Client: The target is a MoaF-like domain-containing protein from Ascovirus: MTSSIKYPLKSATIQYSTDTFFNLKRVNFNHITINGFCNGKAYTETVQFSYKAISESVFMLWWYEYKTARTVTSVHDITNKRSYVNIFDRNSSVLYHLEGRIDEMDVSYEN

The starting nanobody, numbered sequentially, is: EVQLVESGGGVVQPGGSLRLSCVASRITENSDMMAWYRQTPGNQRDWLATIVGRRTRYYADSVKGRFTVSRDNAKNTVYLQMNSLRPEDTALYYCRDDTNDYWGQGTLVTVSS

Predicted structure:
């Protein structure tokens, strides 16, 4: 397992459909700010997140969003610019499976 | 306090072009999502276009290919270039900082038939 590899994200923009897209911005080692747009409505929330490197270029991330009551597990395939996300909406008890493209990414590359 | 001020609205013939501007008083480079919306009387505001970060742009199907959103960080300004305008584009156009939930006051665009 590649547990020593750090997730390099400073920001990422991911589109799942024409009117569903998200911007993730790294705040610190374990917090991200989520700017989401879905069905004509935008929201913003800063969450504590965890991650695991699956490979040098594939990362699994997960967090809870209090404002939306959603549990999110996301896989980011950096090389292929793809994102695969499971979203459980606690209010509706619906589990969403989405696949999207990473349209923009800014990474921290420290020497 | 952030203020968003739209300008560039006016009256234009069908097929014409307009460029809307949205100037932010305090946001320089890190407003993550800036967007344009429009509203006709009696209807909800419709999303048109969003610029995310520096250069990623998303458009509603109704304006894709005709409208272009862009930004100039040095001027704290977001633009909406509107081409091939149609009478149904007549509306009050709003800029919004979707990240911080600030709305502008709107600028009126009238496409006269």
């Amino acid at each position: 397992m590649t547990s020593s590899i750090k997730y390099p994200l400073k920001s990422a923009t991911i589109q799942y459909s024409t009117d569903t897209f998200f911007n993730l911005k790294r705040v610190n080692f374990n917090h991200i700010t989520i700017n989401g747009f879905c069905n004509g409505k935008a929201y913003t929330e800063t969450v504590q997140f965890s991650y695991k490197a699956i490979s040098e270029s594939v990362f699994m991330l997960w967090w809870y969003e209090y404002k939306t009551a959603r549990t999110v597990t996301s896989v980011h395939d950096i090389t292929n610019k793809r994102s695969y996300v499971n979203i459980f909406d606690r209010n509706s008890s619906v589990l969403y499976h989405l696949e999207g493209r990473i349209d923009e990414m800014d990474v921290s590359y420290e020497n | 306090e952030v203020q968003l001020v739209e300008s560039g609205g006016g009256v234009v013939q069908p097929g014409g072009s307009l460029r809307l501007s949205c100037v932010a008083s305090r946001i320089t480079e890190n407003s993550d999502m800036m967007a344009w919306y429009r509203q006709t009387p009696g209807n909800q505001r419709d999303w048109l276009a969003t610029i995310v970060g520096r250069r990623t742009r998303y458009y509603a199907d109704s304006v894709k290919g005709r409208f272009t959103v862009s930004r100039d960080n040095a001027k704290n300004t977001v633009y909406l270039q509107m081409n091939s305008l149609r009478p149904e584009d007549t509306a009050l156009y709003y800029c919004r900082d979707d990240t911080n939930d600030y709305w502008g006051q709107g600028t009126l665009v009238t496409v006269s038939s």

Consultant: All structures and binding effects here are predictions from scoring modelled interfaces, not measurements.

Client: What does the nanobody mutation T99V do? In CDR3, T99 makes a backbone hydrogen bond to target T44.

Consultant: It is predicted to improve binding and becomes the baseline. Valine keeps that bond and adds packing against target N35, which may explain the gain. Binder R54 also gains a backbone hydrogen bond to target E104.

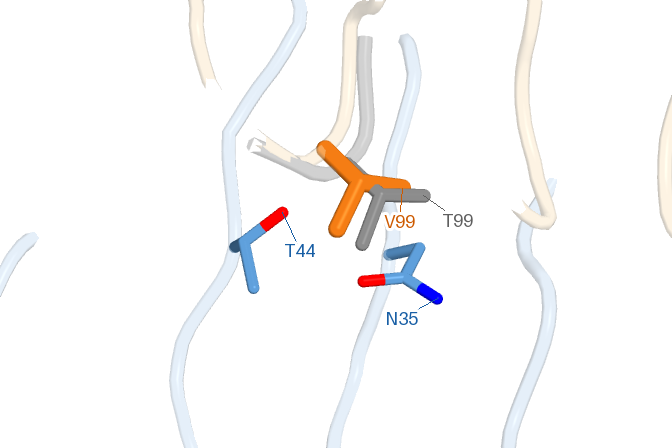
T99V near target N35 and T44, with the old side chain gray, the new one orange and target residues blue. These views use one predicted model apiece and draw its polar contacts as dashes; the text goes by what most predictions agree on, which may be fewer bonds.

Client: And D98E next door, where the aspartate rests against target A42?

Consultant: This is expected to reduce affinity sharply, and no reliable binding arrangement emerges. The charge is unchanged, and the contacts don't explain the loss.

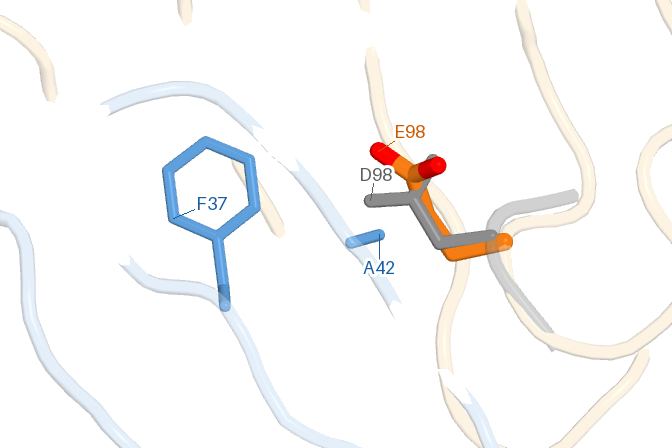
D98E near target F37 and A42.

Client: In CDR2, V52 touches target T13, F21 and N23. What about V52E?

Consultant: It is predicted to destabilize the complex severely, leaving the pose uncertain. A charge probably sits poorly in this partly nonpolar patch.

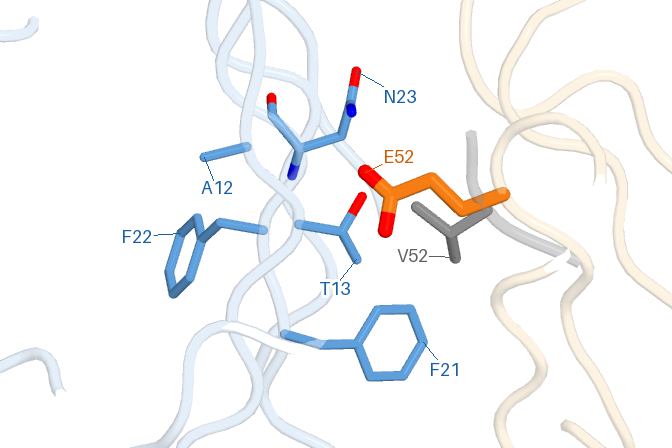
V52E overlaid on the baseline pose, near target T13, F21 and N23.

Client: How does T56S+D98E+N100H fare? T56 in CDR2 touches target T13 and hydrogen-bonds to target E104, D98 meets target A42, and N100 in CDR3 has no steady partner.

Consultant: The design is superior by the score, so all three mutations enter the baseline. S56 and E98 keep the same contacts, and H100 finds no lasting ones. The contacts don't explain the gain, but E98 evidently depends on its surroundings.

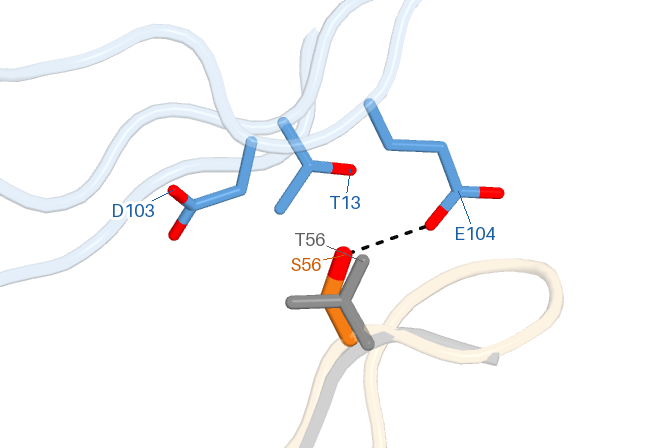
T56S near target T13, D103 and E104.

Client: What about T50S+Y58R in CDR2? Both original residues touch target F21, and Y58 also contacts target T13, Q15 and D103, hydrogen-bonding to the last.

Consultant: The pair is predicted to be very harmful, with no dependable pose. Losing a methyl group and an aromatic ring may strip the cover from F21, though their effects can't be separated.

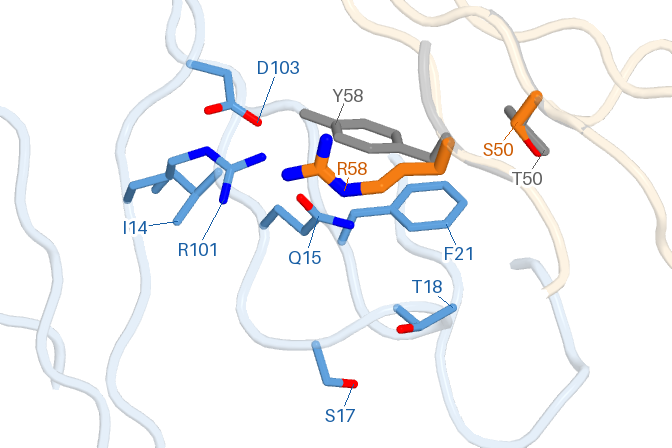
T50S+Y58R overlaid on the baseline pose, near target Q15, F21 and D103.

Client: S56 lies against target T13 and hydrogen-bonds to target E104 through backbone and side chain. What does S56H do?

Consultant: Affinity is expected to fall steeply, and the nanobody can't be placed with confidence. The ring may be too bulky, or unable to replace the hydroxyl's bond.

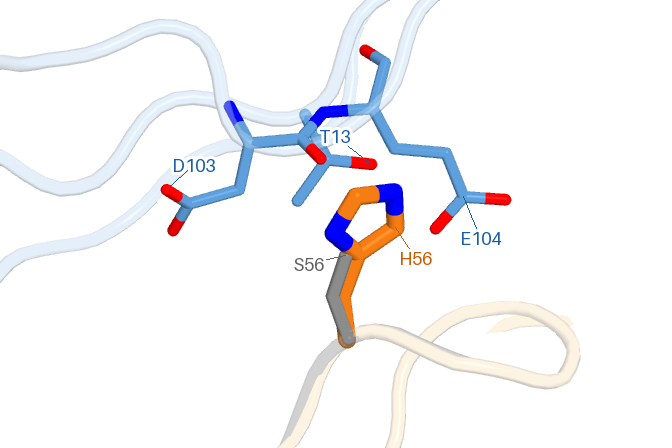
S56H overlaid on the baseline pose, near target T13, D103 and E104.

Client: And S56T, at that same contact with target T13 and E104?

Consultant: It is far inferior by the score, with no trustworthy pose. Threonine made these contacts earlier, so size alone is a weak explanation. Both designs pairing T56 with E98 fare badly, suggesting that serine's advantage depends on the rest of the binder.

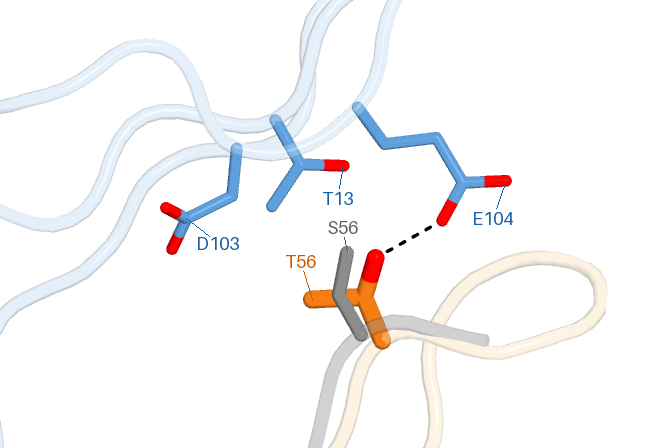
S56T near target T13, D103 and E104.

Client: What happens with T28I in CDR1, where the threonine has no consistent target contact?

Consultant: It is predicted to be harmless but no real help, so the baseline stays. Isoleucine finds no steady partner either, presumably because the position lies outside the interface.

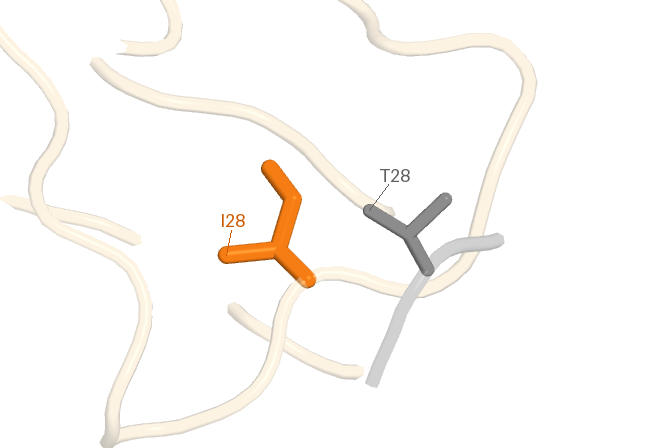
T28I with the old binder overlaid on the new pose and no target residue close enough to draw.

Client: What of M33T+E98L? M33 in CDR1 lies across target F21, N35 and G36, while E98 touches target A42.

Consultant: Together they are predicted to impair binding badly, and the pose becomes unreliable. Threonine may lack methionine's reach, but the leucine could also be responsible.

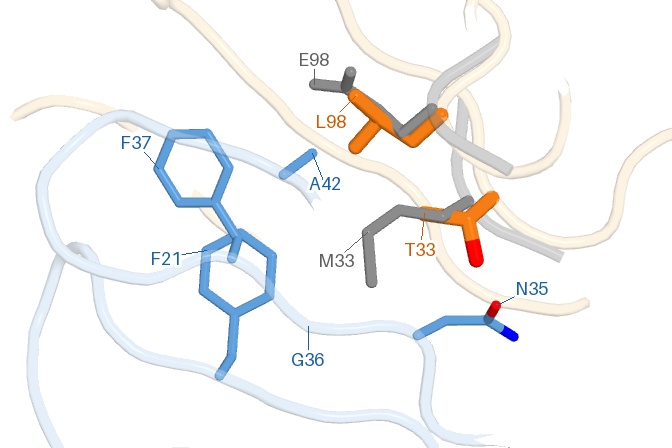
M33T+E98L overlaid on the baseline pose, near target F21, N35, G36 and A42.

Client: And M33E alone, against the same target F21, N35 and G36?

Consultant: A large loss of affinity is expected, with no convincing arrangement. Glutamate is nearly as long as methionine, so this patch probably wants nonpolar character.

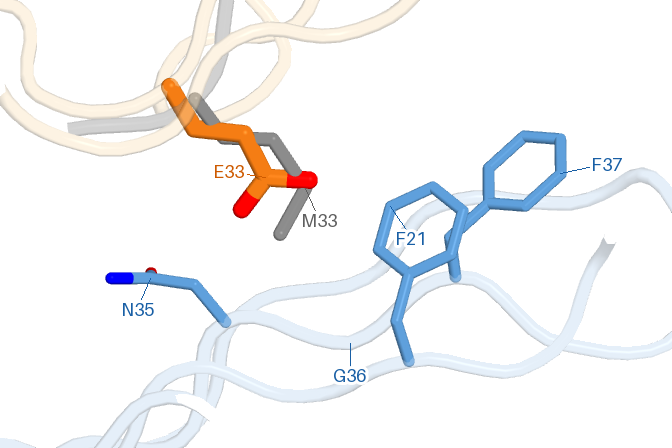
M33E overlaid on the baseline pose, near target F21, N35, G36 and F37.

Client: How about S56Y+V99L? S56 contacts target T13 and E104, and V99 sits against target N35.

Consultant: This design is predicted to destabilize the complex greatly, and its pose is unresolved. Both side chains grow, so crowding is possible. The result fits the preference for serine at 56, but leucine can't be judged separately.

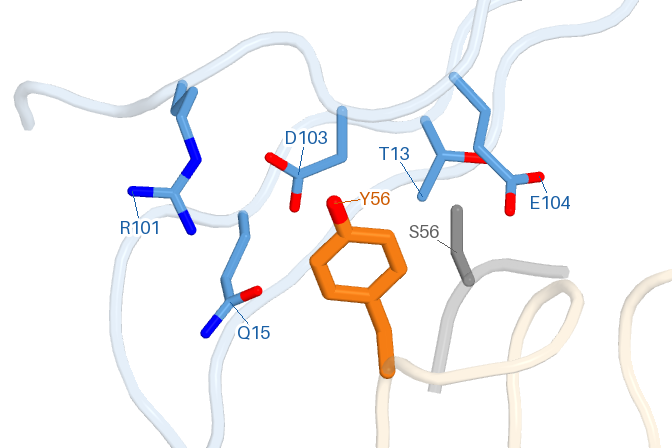
S56Y near target T13, Q15, D103 and E104.

Client: What does E98D+V99T+D101E do in CDR3? E98 touches target A42, V99 touches target N35, and D101 has no regular partner.

Consultant: By the score, it is inferior to the baseline. D98 still meets A42, and E101 makes no steady contact. T99 packs against N35 and hydrogen-bonds to it and, by its backbone, to target T44. Extra bonds need not help, perhaps because polar groups must shed water to form them.

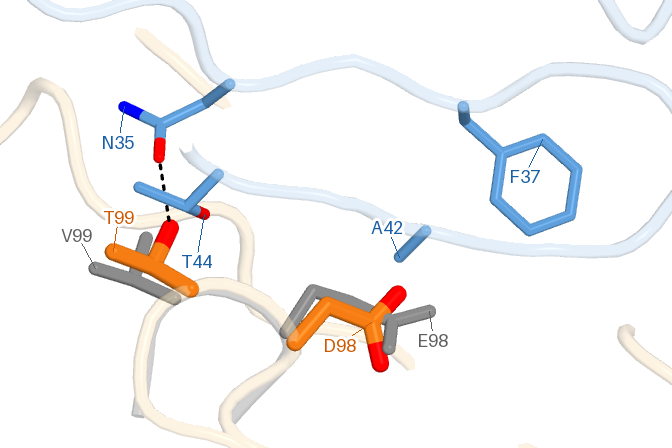
E98D+V99T near target N35, F37, A42 and T44.

Client: And D32Q+G53K+V99N? D32 in CDR1 forms a salt bridge with target K25, G53 in CDR2 grazes target E104, and V99 meets target N35.

Consultant: The combination is expected to reduce affinity. Q32 loses the bridge and only brushes the target, while N99 trades packing for a hydrogen bond to N35. K53 reaches target S11, N23 and E104 and forms a salt bridge with target D106, and binder R55 gains one with E104. These additions may not repay the losses at 32 and 99.

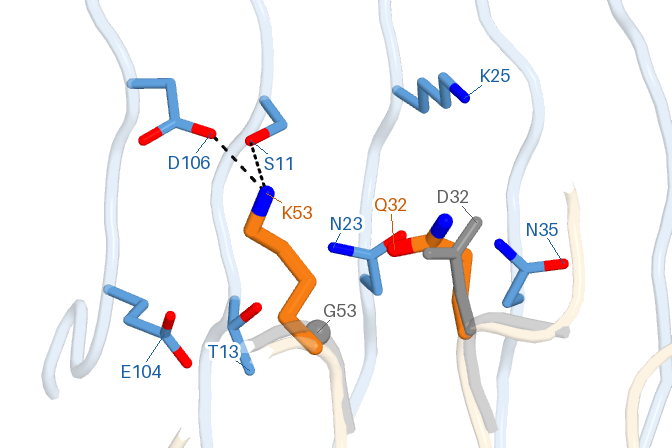
D32Q+G53K near target S11, N23, K25, E104 and D106.

Client: What about R55N+D101E? R55 in CDR2 makes a backbone hydrogen bond to target E104, and D101 has no steady contact.

Consultant: This is predicted to be helpful, and both mutations join the baseline. N55 keeps the backbone bond, and E101 remains unpartnered. Binder M33 gains target F37, while V52 loses target T13 and F21, and R54 loses a salt bridge to E104. The nanobody may settle slightly differently, but neither mutation can take sole credit.

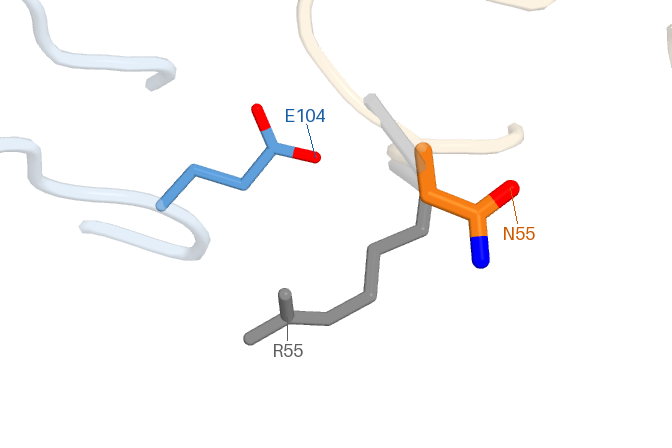
R55N near target E104.

Client: How does R54H+E98D do? R54 in CDR2 has a backbone bond to target E104 and a salt bridge to target D106, and E98 touches target A42.

Consultant: Binding is predicted to be greatly impaired. H54 keeps the backbone bond and touches both acids, but offers D106 only a hydrogen bond. D98 still contacts A42, and V99 regains packing on target N35. Losing arginine's charge is a plausible cause, though E98D may contribute.

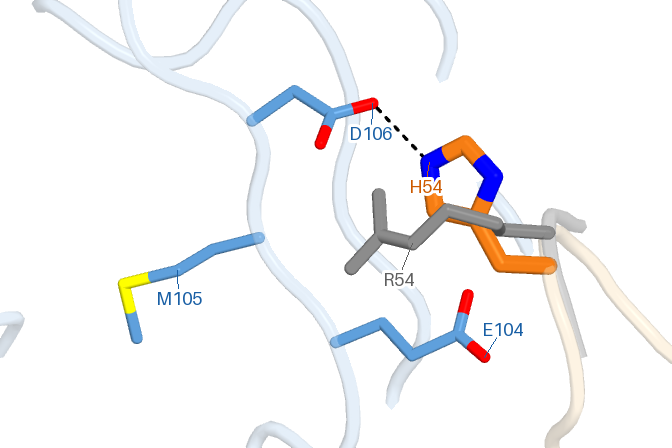
R54H near target E104, M105 and D106.

Client: What about M33T+V52S+Y58P? M33 spans target F21, N35, G36 and F37, V52 touches target N23, and Y58 contacts target T13, Q15, F21 and D103.

Consultant: The design scores as far inferior and yields no credible pose. All three mutations remove packing surface, and proline could also distort the backbone.

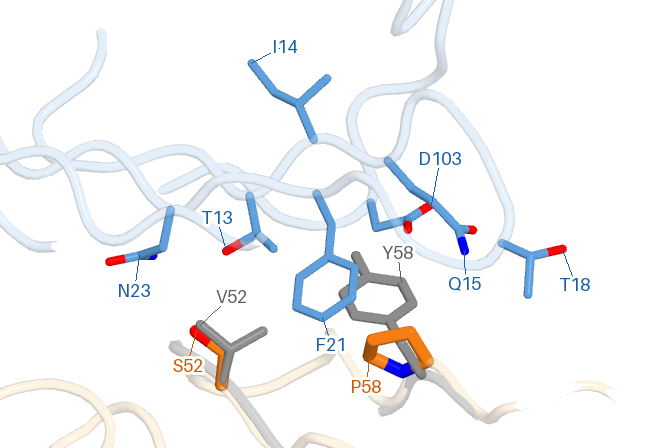
V52S+Y58P overlaid on the baseline pose, near target T13, Q15, F21, N23 and D103.

Client: And G53S+N55S+Y58H? G53 skims target T13, N23 and E104, N55 has its backbone bond to E104, and Y58 covers target T13, Q15, F21 and D103.

Consultant: It is predicted to be strongly harmful. Both new serines hydrogen-bond to E104, while S56 switches its side-chain bond from E104 to D103. H58 keeps only Q15 and F21, and M33 loses target F37, although V52 regains T13 and F21. Tyrosine's lost reach may matter, but it isn't isolated here.

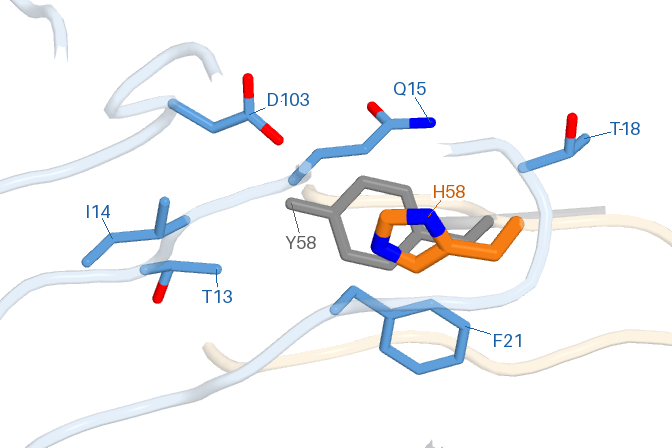
Y58H near target T13, Q15, F21 and D103.

Client: Which design is best overall?

Consultant: The one carrying R55N+T56S+D98E+T99V+N100H+D101E. It is far superior to the start by the score, and its interface is confidently modelled: EVQLVESGGGVVQPGGSLRLSCVASRITENSDMMAWYRQTPGNQRDWLATIVGRNSRYYADSVKGRFTVSRDNAKNTVYLQMNSLRPEDTALYYCRDEVHEYWGQGTLVTVSS

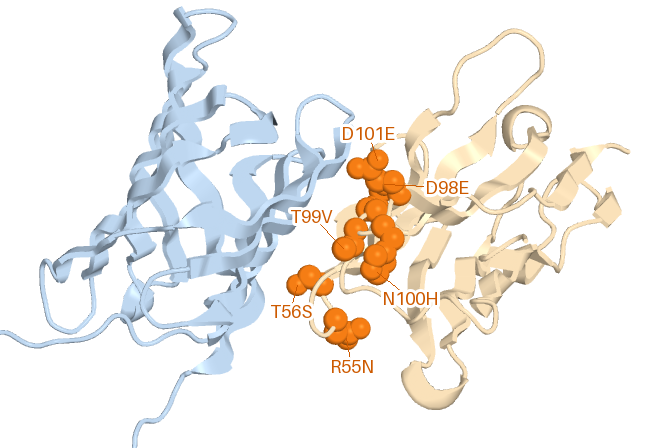
The final complex, with the target pale blue, the binder pale orange and side chains that differ from the start as orange spheres.

Client: What does this target want from a binder?

Consultant: The predictions favor nonpolar and aromatic cover around target F21, supplied by binder M33, framework W47, T50 and Y58, with V52 nearby against target N23. M33 and W47 also cover target F37, and Y58's hydroxyl suits target D103.

Around that core, they favor backbone hydrogen bonds from binder positions 54 to 56 to target E104, with serine at 56. They also favor designs keeping an acid at 32 for target K25 and arginine at 54 for target D106, though neither is changed alone. In CDR3, valine is preferred to threonine at 99, and E98 against target A42 is favored only alongside S56.

The predictions argue against glutamate at 33 or 52 and larger residues at 56. Every design replacing Y58 also scores poorly, always with other mutations present, and extra polar contacts do not reliably make up for lost packing.